# Mutating an antibody Fv against an LprI domain protein

The target was the lysozyme inhibitor LprI N-terminal domain-containing protein from Hypericibacter adhaerens.

Target sequence: MLAAVLAGATFARAEAGSSERDQQYAAWRDTYYGANVIEYCGLVSEEVKDGFRRKVRFLRAWSELPPAIEWRIRVWAAVRADYQYLDHSLGGHRIWCESDGLTAVRSFLAFRERELAKEAGE

Starting Fv, with heavy (HC) and light (LC) chains each numbered sequentially: VH: EVQLVESGGGVVQPGGSLRLSCAASGFTLSGQYMHWVRQAPGKGLEWVSVILALGSYTYYADSVKGRFSISRDDSKNSLYLQMNSLRTEDTALYYCAKDSRWGIDSNGRFILAIDVWGQGTTVTVSS VL: QSVLTQPPSASGTPGQRVTISCSGSSSNFGGAYINWYQQLPGTAPKLLIYSNNKRPSGVPDRFSGSKSGTSASLAISGLQSEDEADYYCAAYEDVVFPVFGGGTKLTVL

Modelled complex:
């Protein structure tokens, strides 16, 4: 995904060049946005939920954000998914679900599979 | 023609509860972001709570979080505010308000504005 | 916590142009979209300006809004006695959380 799409209220900092903090911020946004899209699109499964929970645990260990900043990201992600769903009301949300939705599903499942392989001694 | 009508206000002692209702007409509540905004006597506007158009996402001002609960019933075209553990500083005129989504700019920032207000219902919390 | 600062009062005579300022202490005020509300005595607020400078249907073009840097302004040209009201600027903090200025009481002399 393009930095401009993921930047939301903080896009101006992406123009000065990416930093590790900007990459961490984007990872949190992608994760929460994807979870909301999956919910709105009815793509939830136990495996997808497990992948999401594993991803959030990883992000907290790798990139601890102040609680207020994480909260703002969660609100942004909820509003973004809600807005996108409503914006595509005349059947357009099906295309959105097949793009952003399936991308999110694949991402969470892939993350889950990598972690399960590590637990098995891979 | 587009209207929001609040009801359920009244006088209550500290620690009490009230349930405010807001009936929408002239538009379908489903798909709209809805707010409660209050105004203490002689004071300015203070945002209280919002509920998003779909799902159960609700958000609250810090001053009311854990005590107030916003909800909607789209089949009745109605919005609600359950107020528990009321305090004297909750005394205000409570407005129901509709937010409009005017767009998203090229930087991903939402362009929002409250465009419809009810006339309010008065809540007085006094011993 | 973001604060939107407005002068507590403003005044003018009929026919004059009056401006009401709004400034933010938020680091993100420069990218914020400013809305303006009119509250006539004893009535609910009414949206006058959205997205810094756009008028909803039914708002006279003598009301205009602008934003430059960390400051926004509501301008009322051709001031009329019925413009006597409280005026609020507003923006959104954390995406969907409205923040209102303290309000400006406009008196028409």
């Amino acid at each position: 995904m393009l930095a401009a799409v993921l930047a939301g209220a903080t896009f101006a900092r992406a123009e000065a060049g990416s930093s590790e903090r900007d990459q961490q911020y984007a990872a949190w946004r992608d994760t929460y946005y994807g979870a909301n899209v999956i919910e709105y699109c009815g793509l939830v499964s136990e495996e997808v939920k497990d992948g999401f929970r594993r991803k959030v645990r990883f992000l907290r260990a790798w990139s601890e954000l102040p609680p207020a900043i994480e909260w703002r990201i969660r609100v942004w992600a909820a509003v973004r998914a809600d807005y996108q769903y409503l914006d595509h009301s005349l059947g357009g949300h099906r295309i959105w679900c097949e793009s952003d939705g399936l991308t999110a599903v694949r991402s969470f499942l892939a993350f889950r599979e990598r972690e399960l392989a590590k637990e098995a001694g891979e | 023609e587009v209207q929001l009508v609040e009801s359920g206000g009244g006088v209550v002692q500290p620690g009490g509860s009230l349930r405010l209702s807001c009936a929408a007409s002239g538009f379908t509540l489903s798909g709209q972001y809805m707010h409660w905004v209050r105004q203490a006597p002689g004071k300015g506007l203070e945002w209280v709570s919002v509920i998003l158009a779909l799902g159960s996402y609700t958000y609250y001002a810090d001053s009311v979080k854990g005590r107030f609960s916003i909800s909607r019933d789209d089949s009745k075209n109605s919005l609600y505010l359950q107020m528990n553990s009321l305090r004297t500083e909750d005394t205000a005129l409570y407005y129901c308000a509709k937010d409009s989504r005017w767009g998203i700019d090229s930087n991903g920032r939402f362009i929002l504005a409250i465009d419809v207000w009810g006339q309010g219902t008065t809540v007085t919390v006094s011993s | 916590q973001s604060v939107l600062t407005q002068p507590p009062s403003a005044s003018g005579t009929p026919g004059q142009r009056v401006t009401i300022s709004c400034s933010g202490s938020s680091s993100n005020f420069g990218g914020a979209y400013i809305n303006w509300y009119q509250q006539l005595p004893g009535t609910a607020p009414k949206l006058l300006i959205y997205s810094n400078n756009k008028r909803p249907s039914g708002v006279p073009d003598r009301f205009s809004g602008s934003k430059s840097g960390t400051s926004a302004s509501l301008a009322i040209s051709g001031l009329q006695s019925e413009d006597e009201a409280d005026y609020y600027c507003a923006a959104y903090e954390d995406v969907v959380f409205p923040v209102f200025g303290g309000g400006t009481k406009l008196t028409v002399l």

All structures and binding outcomes here were computed, and none was checked by experiment.

## The CDR3 loops and CDR-H2

Step 1 combined HC Arg101→Ile and Ile104→Tyr with LC Asp94→Lys, and computed binding went down. HC Arg101 had rested against the target's Tyr83 and Leu86, HC Ile104 against Tyr83, and LC Asp94 had formed a salt bridge with target Arg72. Lysine could repel that arginine, but the variant had no reliable pose to show which mutation mattered.

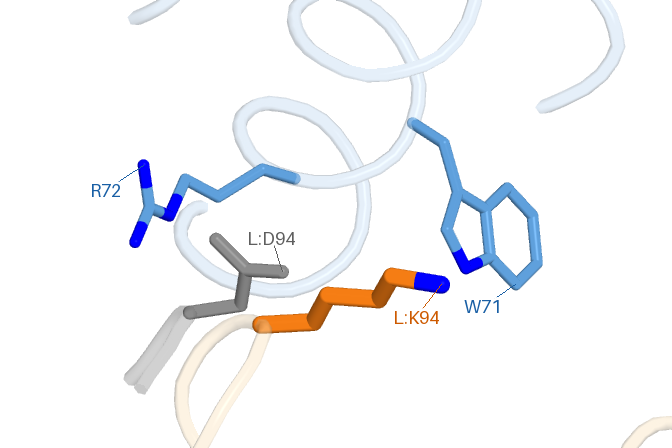
LC Asp94→Lys near Trp71 and Arg72, with the old side chain gray, the new one orange and target residues blue. Here and below, any dashes link polar atoms that lie close in one sampled model; the description keeps to bonds found in a majority of the models.

In step 2, HC Leu54→Phe plus LC Phe97→Trp came out behind in the prediction. HC Leu54 had touched target Tyr40, Tyr85 and Leu86, while LC Phe97 met Val75. Both replacements added bulk, but with the complex uncertain, crowding remained a guess.

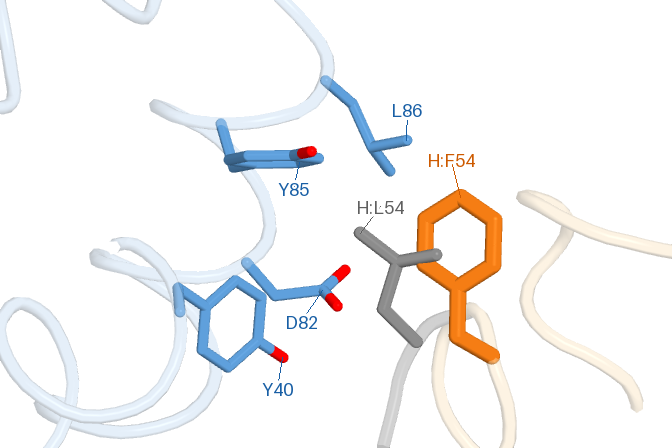
HC Leu54→Phe, laid onto the earlier pose, beside target Tyr40, Asp82, Tyr85 and Leu86.

Step 3 made LC Asp94→Asn alone, and predicted affinity increased. The salt bridge to target Arg72 became a hydrogen bond, and HC Leu52 lost touch with Ala78. These contacts did not explain the gain, though a negative charge was apparently dispensable here. This variant became the parent sequence.

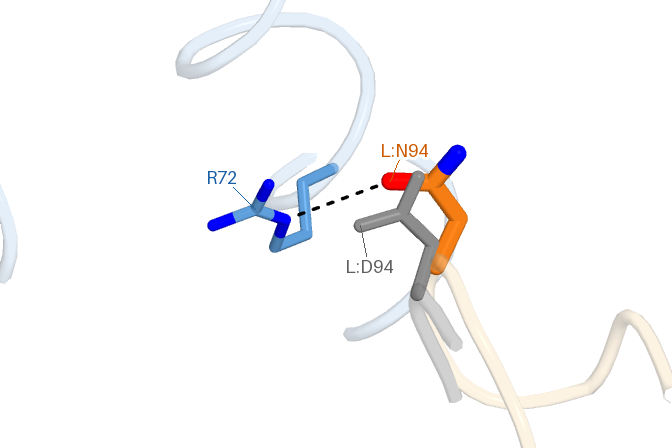
LC Asp94→Asn next to target Arg72.

## CDR-H3 around the target's Trp76 and Val79

HC Phe110→Pro, in step 4, was predicted to impair binding. The CDR-H3 phenylalanine had covered target Trp76, Val79, Arg80 and Tyr83, and the variant could not be placed reliably. Proline removes that broad ring and constrains the backbone, and either effect could have hurt.

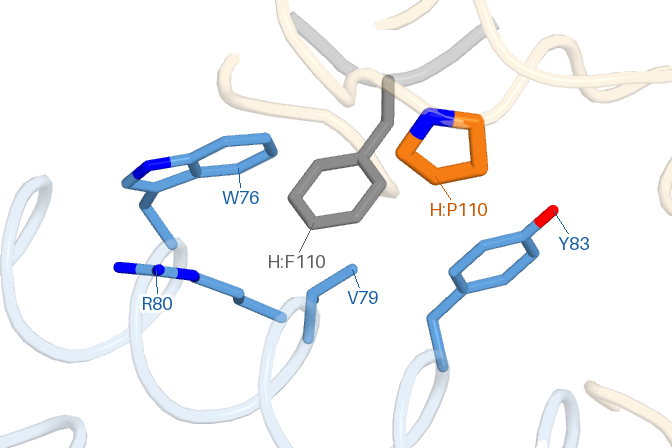
HC Phe110→Pro facing target Trp76, Val79, Arg80 and Tyr83.

With HC Gly108→Asp and Leu112→Phe in step 5, computed binding went up. HC Asp108 kept glycine's backbone hydrogen bond to target Trp76 and also leaned against that residue. HC Phe112 reached Val79, whereas leucine had made no lasting contact. Fuller coverage of this hydrophobic patch probably helped, and the pair entered the parent sequence together.

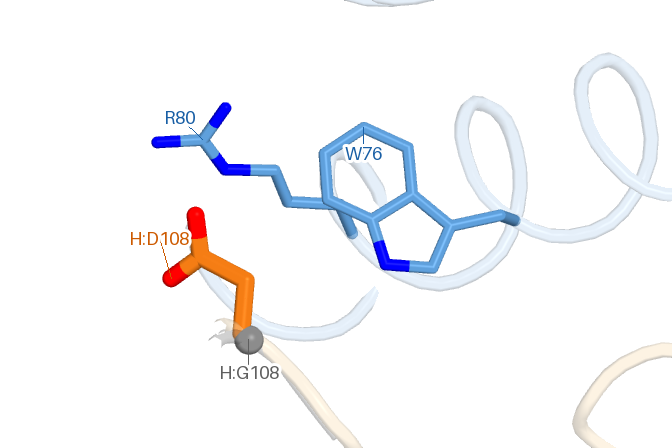
HC Gly108→Asp near target Trp76 and Arg80.

## Across the heavy- and light-chain loops

Step 6, HC Ser56→Tyr in CDR-H2, left predicted affinity about the same. Neither side chain held a contact with the target, so the ring seemed to add nothing in this setting. The parent sequence kept serine.

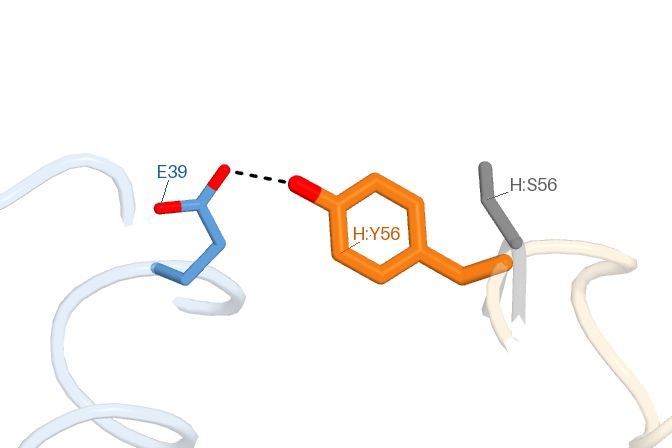
HC Ser56→Tyr with target Glu39.

Step 7 brought HC Tyr33→His, HC Leu54→Trp and LC Asn94→Pro, which came out level in the prediction. In CDR-H1, Tyr33 had hydrogen-bonded to target Asp82, which histidine only grazed. HC Trp54 extended leucine's Tyr85 contact to Tyr40, Asp82 and Leu86, and the backbones of HC Ala53 and Trp54 bonded to Asp82. LC Pro94 stayed against Arg72, which gained a salt bridge from LC Glu93. Gains and losses may have cancelled, and nothing was carried forward.

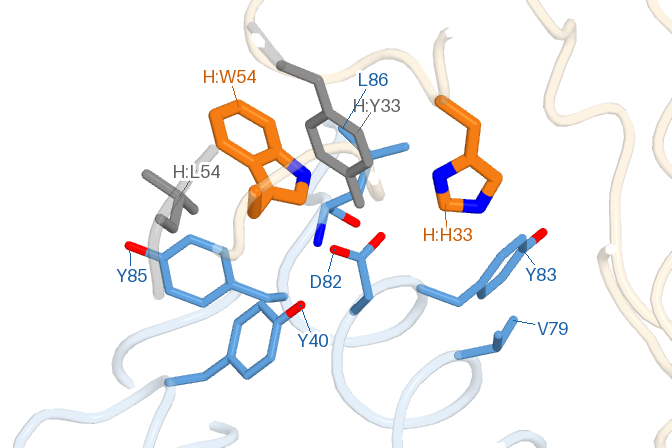
HC Leu54→Trp and Tyr33→His among target Tyr40, Val79, Asp82, Tyr83, Tyr85 and Leu86.

In step 8, HC Tyr59→Leu, Arg101→Leu and Phe110→Leu sent computed binding sharply down. HC Tyr59 had lain against target Trp71 and Val75, HC Arg101 against Tyr83 and Leu86, and HC Phe110 across the Trp76 patch. No dependable pose remained. Leucine is hydrophobic, but may have lacked the reach and flat faces of the residues it replaced.

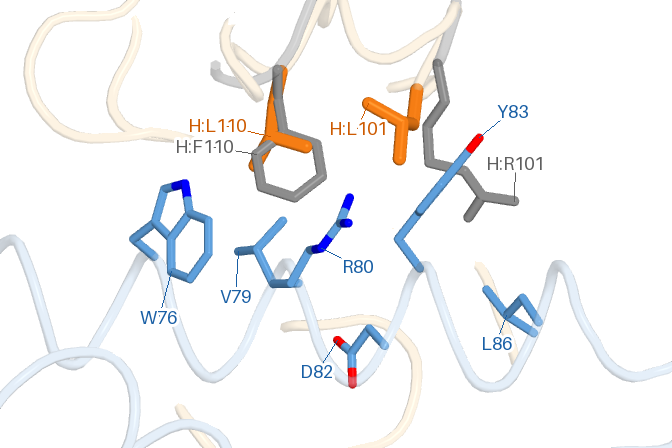
HC Phe110→Leu and Arg101→Leu near target Trp76, Val79, Arg80, Asp82, Tyr83 and Leu86.

For step 9, HC Phe110→Arg with LC Asn28→Ala and Val95→Pro fell far behind in the prediction. LC Asn28 in CDR-L1 had made no stable contact, but LC Val95 had nestled against target Val75, Trp76 and Val79, sharing the latter two with HC Phe110. Disturbing this patch from both chains, with a positive charge near target Arg80, was a plausible cause, although the variant's placement was uncertain.

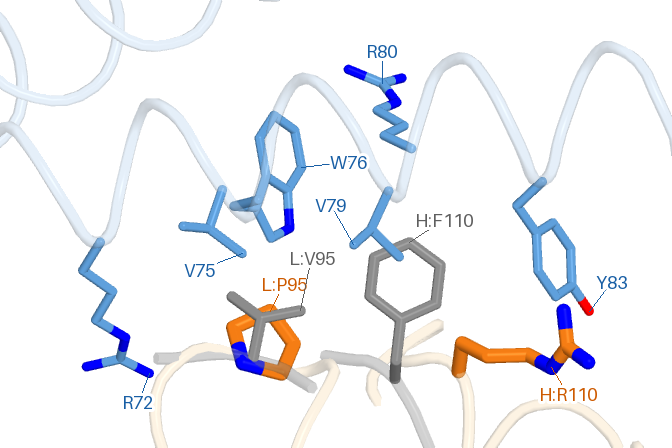
HC Phe110→Arg and LC Val95→Pro, laid onto the earlier pose, by target Arg72, Val75, Trp76, Val79, Arg80 and Tyr83.

Step 10 joined HC Ala53→Val and Tyr57→Leu with LC Asn94→Arg, and predicted affinity decreased. HC Val53 kept alanine's contact with target Leu86, but HC Leu57 lost tyrosine's hydrogen bond to Asn36 and its Tyr40 contact, only brushing Arg74 and Ala78. LC Arg94 met Trp71 instead of Arg72. The pose shifted, pulling HC Leu52 off Val79 and Asp82, and a new salt bridge from HC Asp108 to Arg80 apparently did not compensate.

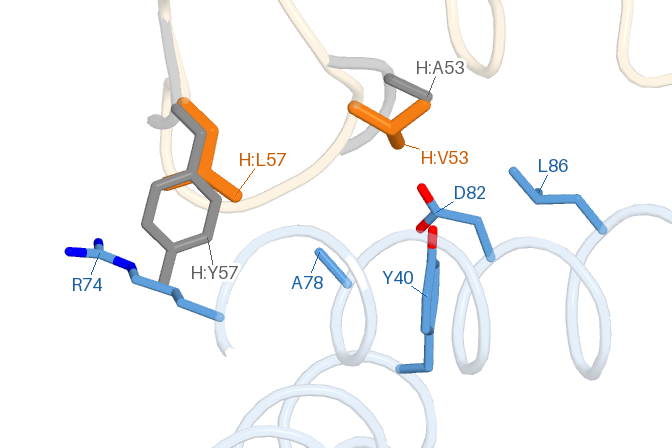
HC Tyr57→Leu and Ala53→Val, with the old binder laid onto the new pose, near target Tyr40, Arg74, Ala78, Asp82 and Leu86.

Step 11's HC Tyr57→His, Ser100→Thr and Arg101→Tyr were together predicted to improve binding. Unlike leucine, HC His57 preserved the hydrogen bond to target Asn36, and it stayed against Ala78. HC Tyr101 kept the Tyr83 contact but not Leu86, while HC position 100 remained uninvolved. Elsewhere, HC Asp108 gained a salt bridge to Arg29, HC Leu52 regained Ala78, and HC Tyr33 met Tyr83 as HC Phe110 left it. The credit could not be divided, and all three mutations joined the parent sequence.

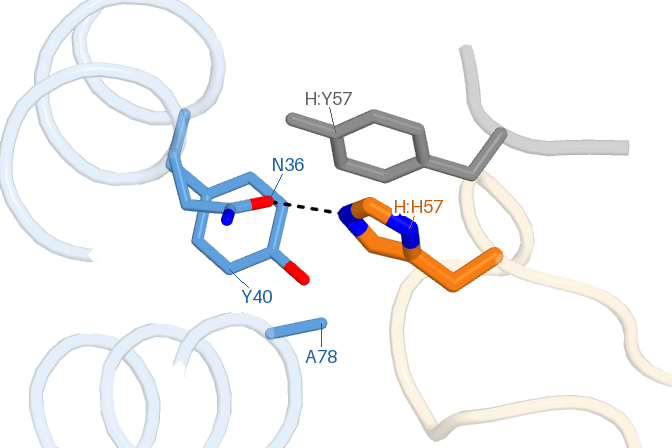
HC Tyr57→His near target Asn36, Tyr40 and Ala78.

Step 12 paired HC Tyr33→Asn with Ser56→Tyr and came out ahead in the prediction. HC Asn33 only skimmed target Tyr83, giving up tyrosine's Val79 contact and Asp82 hydrogen bond. HC Tyr56 now settled against Glu39 and Tyr40, while HC Leu54 picked up Asp82 and Leu86, the latter lost by HC Ala53. Since Ser56→Tyr had been neutral in step 6, any benefit from it probably depended on the surrounding mutations. This became the parent sequence.

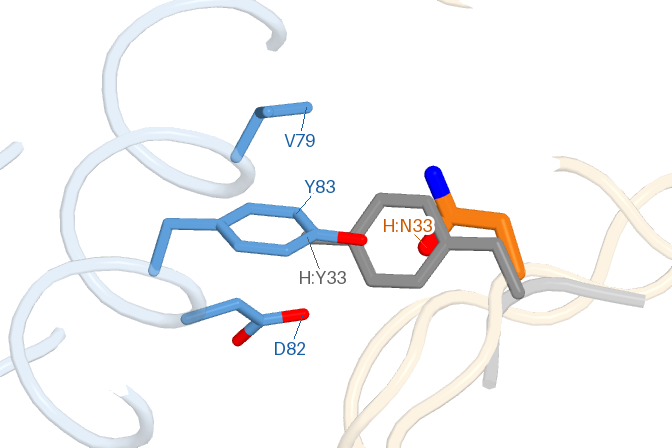
HC Tyr33→Asn beside target Val79, Asp82 and Tyr83.

## CDR-H2 around the target's Ala78 and Asp82

Computed binding went down with step 13, HC Leu52→Phe. The ring added target Val79 to leucine's Ala78 contact, but LC Val96 lost Val79, and HC Ala53 lost its backbone hydrogen bond to Asp82. The larger side chain seemed to gain at its neighbors' expense.

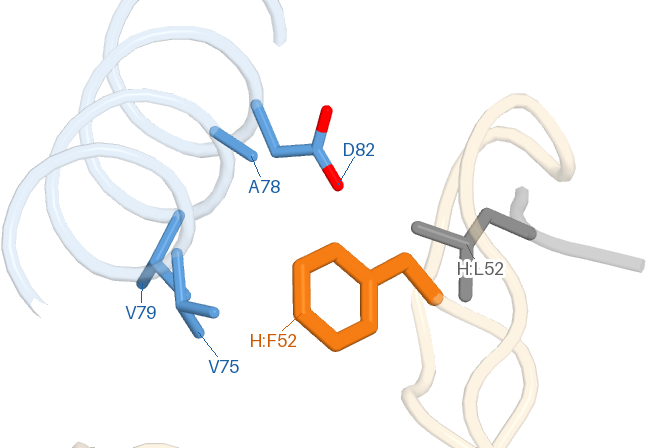
HC Leu52→Phe among target Val75, Ala78, Val79 and Asp82.

In step 14, HC Leu52→Ile lowered predicted affinity. Isoleucine traded target Ala78 for Val79 and Asp82. The backbone bond to Asp82 passed from HC Ala53 to Leu54, and HC Tyr56 lost Glu39, though HC Ala53 reached Tyr83 and LC Asn94 reached Trp71. Isoleucine matches leucine in size but branches nearer the backbone, so shape probably mattered to how the loop sat.

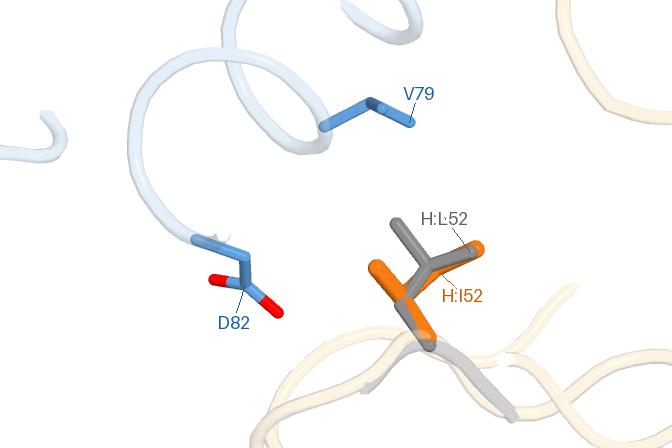
HC Leu52→Ile, with the old binder laid onto the new pose, by target Val79 and Asp82.

Step 15 combined HC Leu52→Ser, Tyr56→Val and Phe110→Tyr, and was predicted to impair binding severely. HC Ser52 left target Ala78 and hardly reached Asp82, while HC Val56 kept Tyr40 but lost Glu39. The hydrogen bonds from HC Ala53 to Asp82 and HC His57 to Tyr40 disappeared. HC Tyr110 retained the Trp76, Val79 and Arg80 contacts, so the contacts pointed toward CDR-H2, without clearing the added hydroxyl.

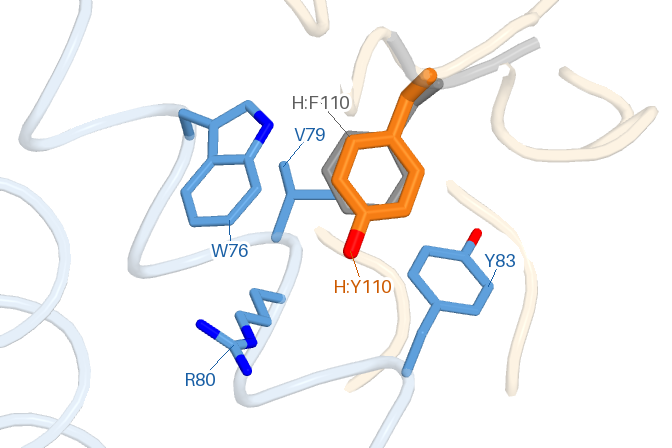
HC Phe110→Tyr facing target Trp76, Val79, Arg80 and Tyr83.

With HC Ala53→Ser in step 16, computed binding barely moved. Serine kept the backbone hydrogen bond to target Asp82 and added a side-chain bond, whose value may have been offset by stripping water from the hydroxyl. The parent sequence kept alanine.

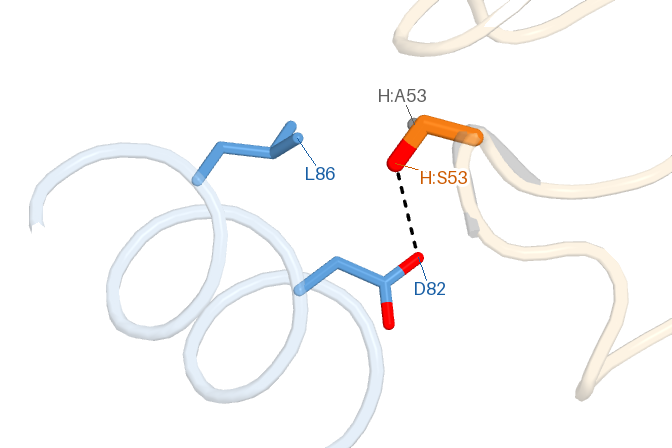
HC Ala53→Ser, with the old binder laid onto the new pose, near target Asp82 and Leu86.

## The interface as a whole

The best design was the step 12 variant, with a confidently modelled interface and predicted binding far above the start. It carried HC Asn33, Tyr56, His57, Thr100, Tyr101, Asp108 and Phe112, plus LC Asn94.

Final sequence: VH: EVQLVESGGGVVQPGGSLRLSCAASGFTLSGQNMHWVRQAPGKGLEWVSVILALGYHTYYADSVKGRFSISRDDSKNSLYLQMNSLRTEDTALYYCAKDTYWGIDSNDRFIFAIDVWGQGTTVTVSS VL: QSVLTQPPSASGTPGQRVTISCSGSSSNFGGAYINWYQQLPGTAPKLLIYSNNKRPSGVPDRFSGSKSGTSASLAISGLQSEDEADYYCAAYENVVFPVFGGGTKLTVL

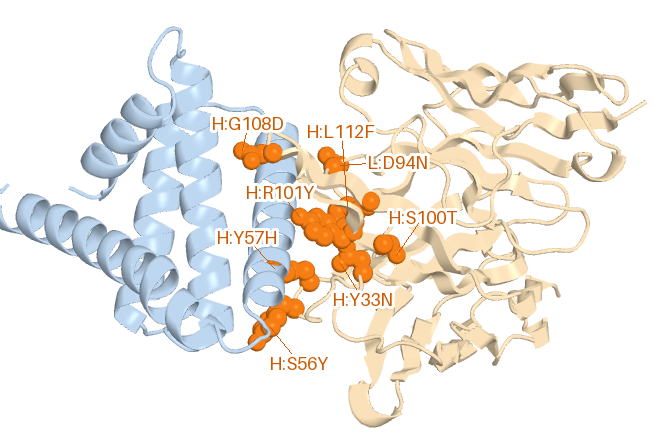
The final complex, with the target pale blue, the binder pale orange and side chains that differ from the start as orange spheres.

The predictions favored broad hydrophobic coverage of the target's helical face at Trp71, Val75, Trp76, Val79 and Tyr83. Aromatic rings at HC 59, 101, 110 and 112 and LC 97 supplied it, along with valines at LC 95 and 96. At HC 108, aspartate suited the target by bridging to Arg29 while its backbone bonded to Trp76.

In CDR-H2, they favored leucine at HC 52 against target Ala78, and a small residue at HC 53 with its backbone bonded to Asp82. HC 54 offered a hydrophobic side chain to Tyr40, Tyr85 and Leu86, HC 56 a ring to Glu39 and Tyr40, and HC 57 a hydrogen-bonding ring to Asn36. At LC 94, neutral asparagine was preferred to aspartate.

The clearest mutations to avoid were proline at HC 110 and phenylalanine or isoleucine at HC 52, each predicted to impair binding on its own. Other replacements of HC Phe110, leucine at HC 57 or 59, and positive charges at LC 94 also looked unfavorable, but were tested only alongside other mutations.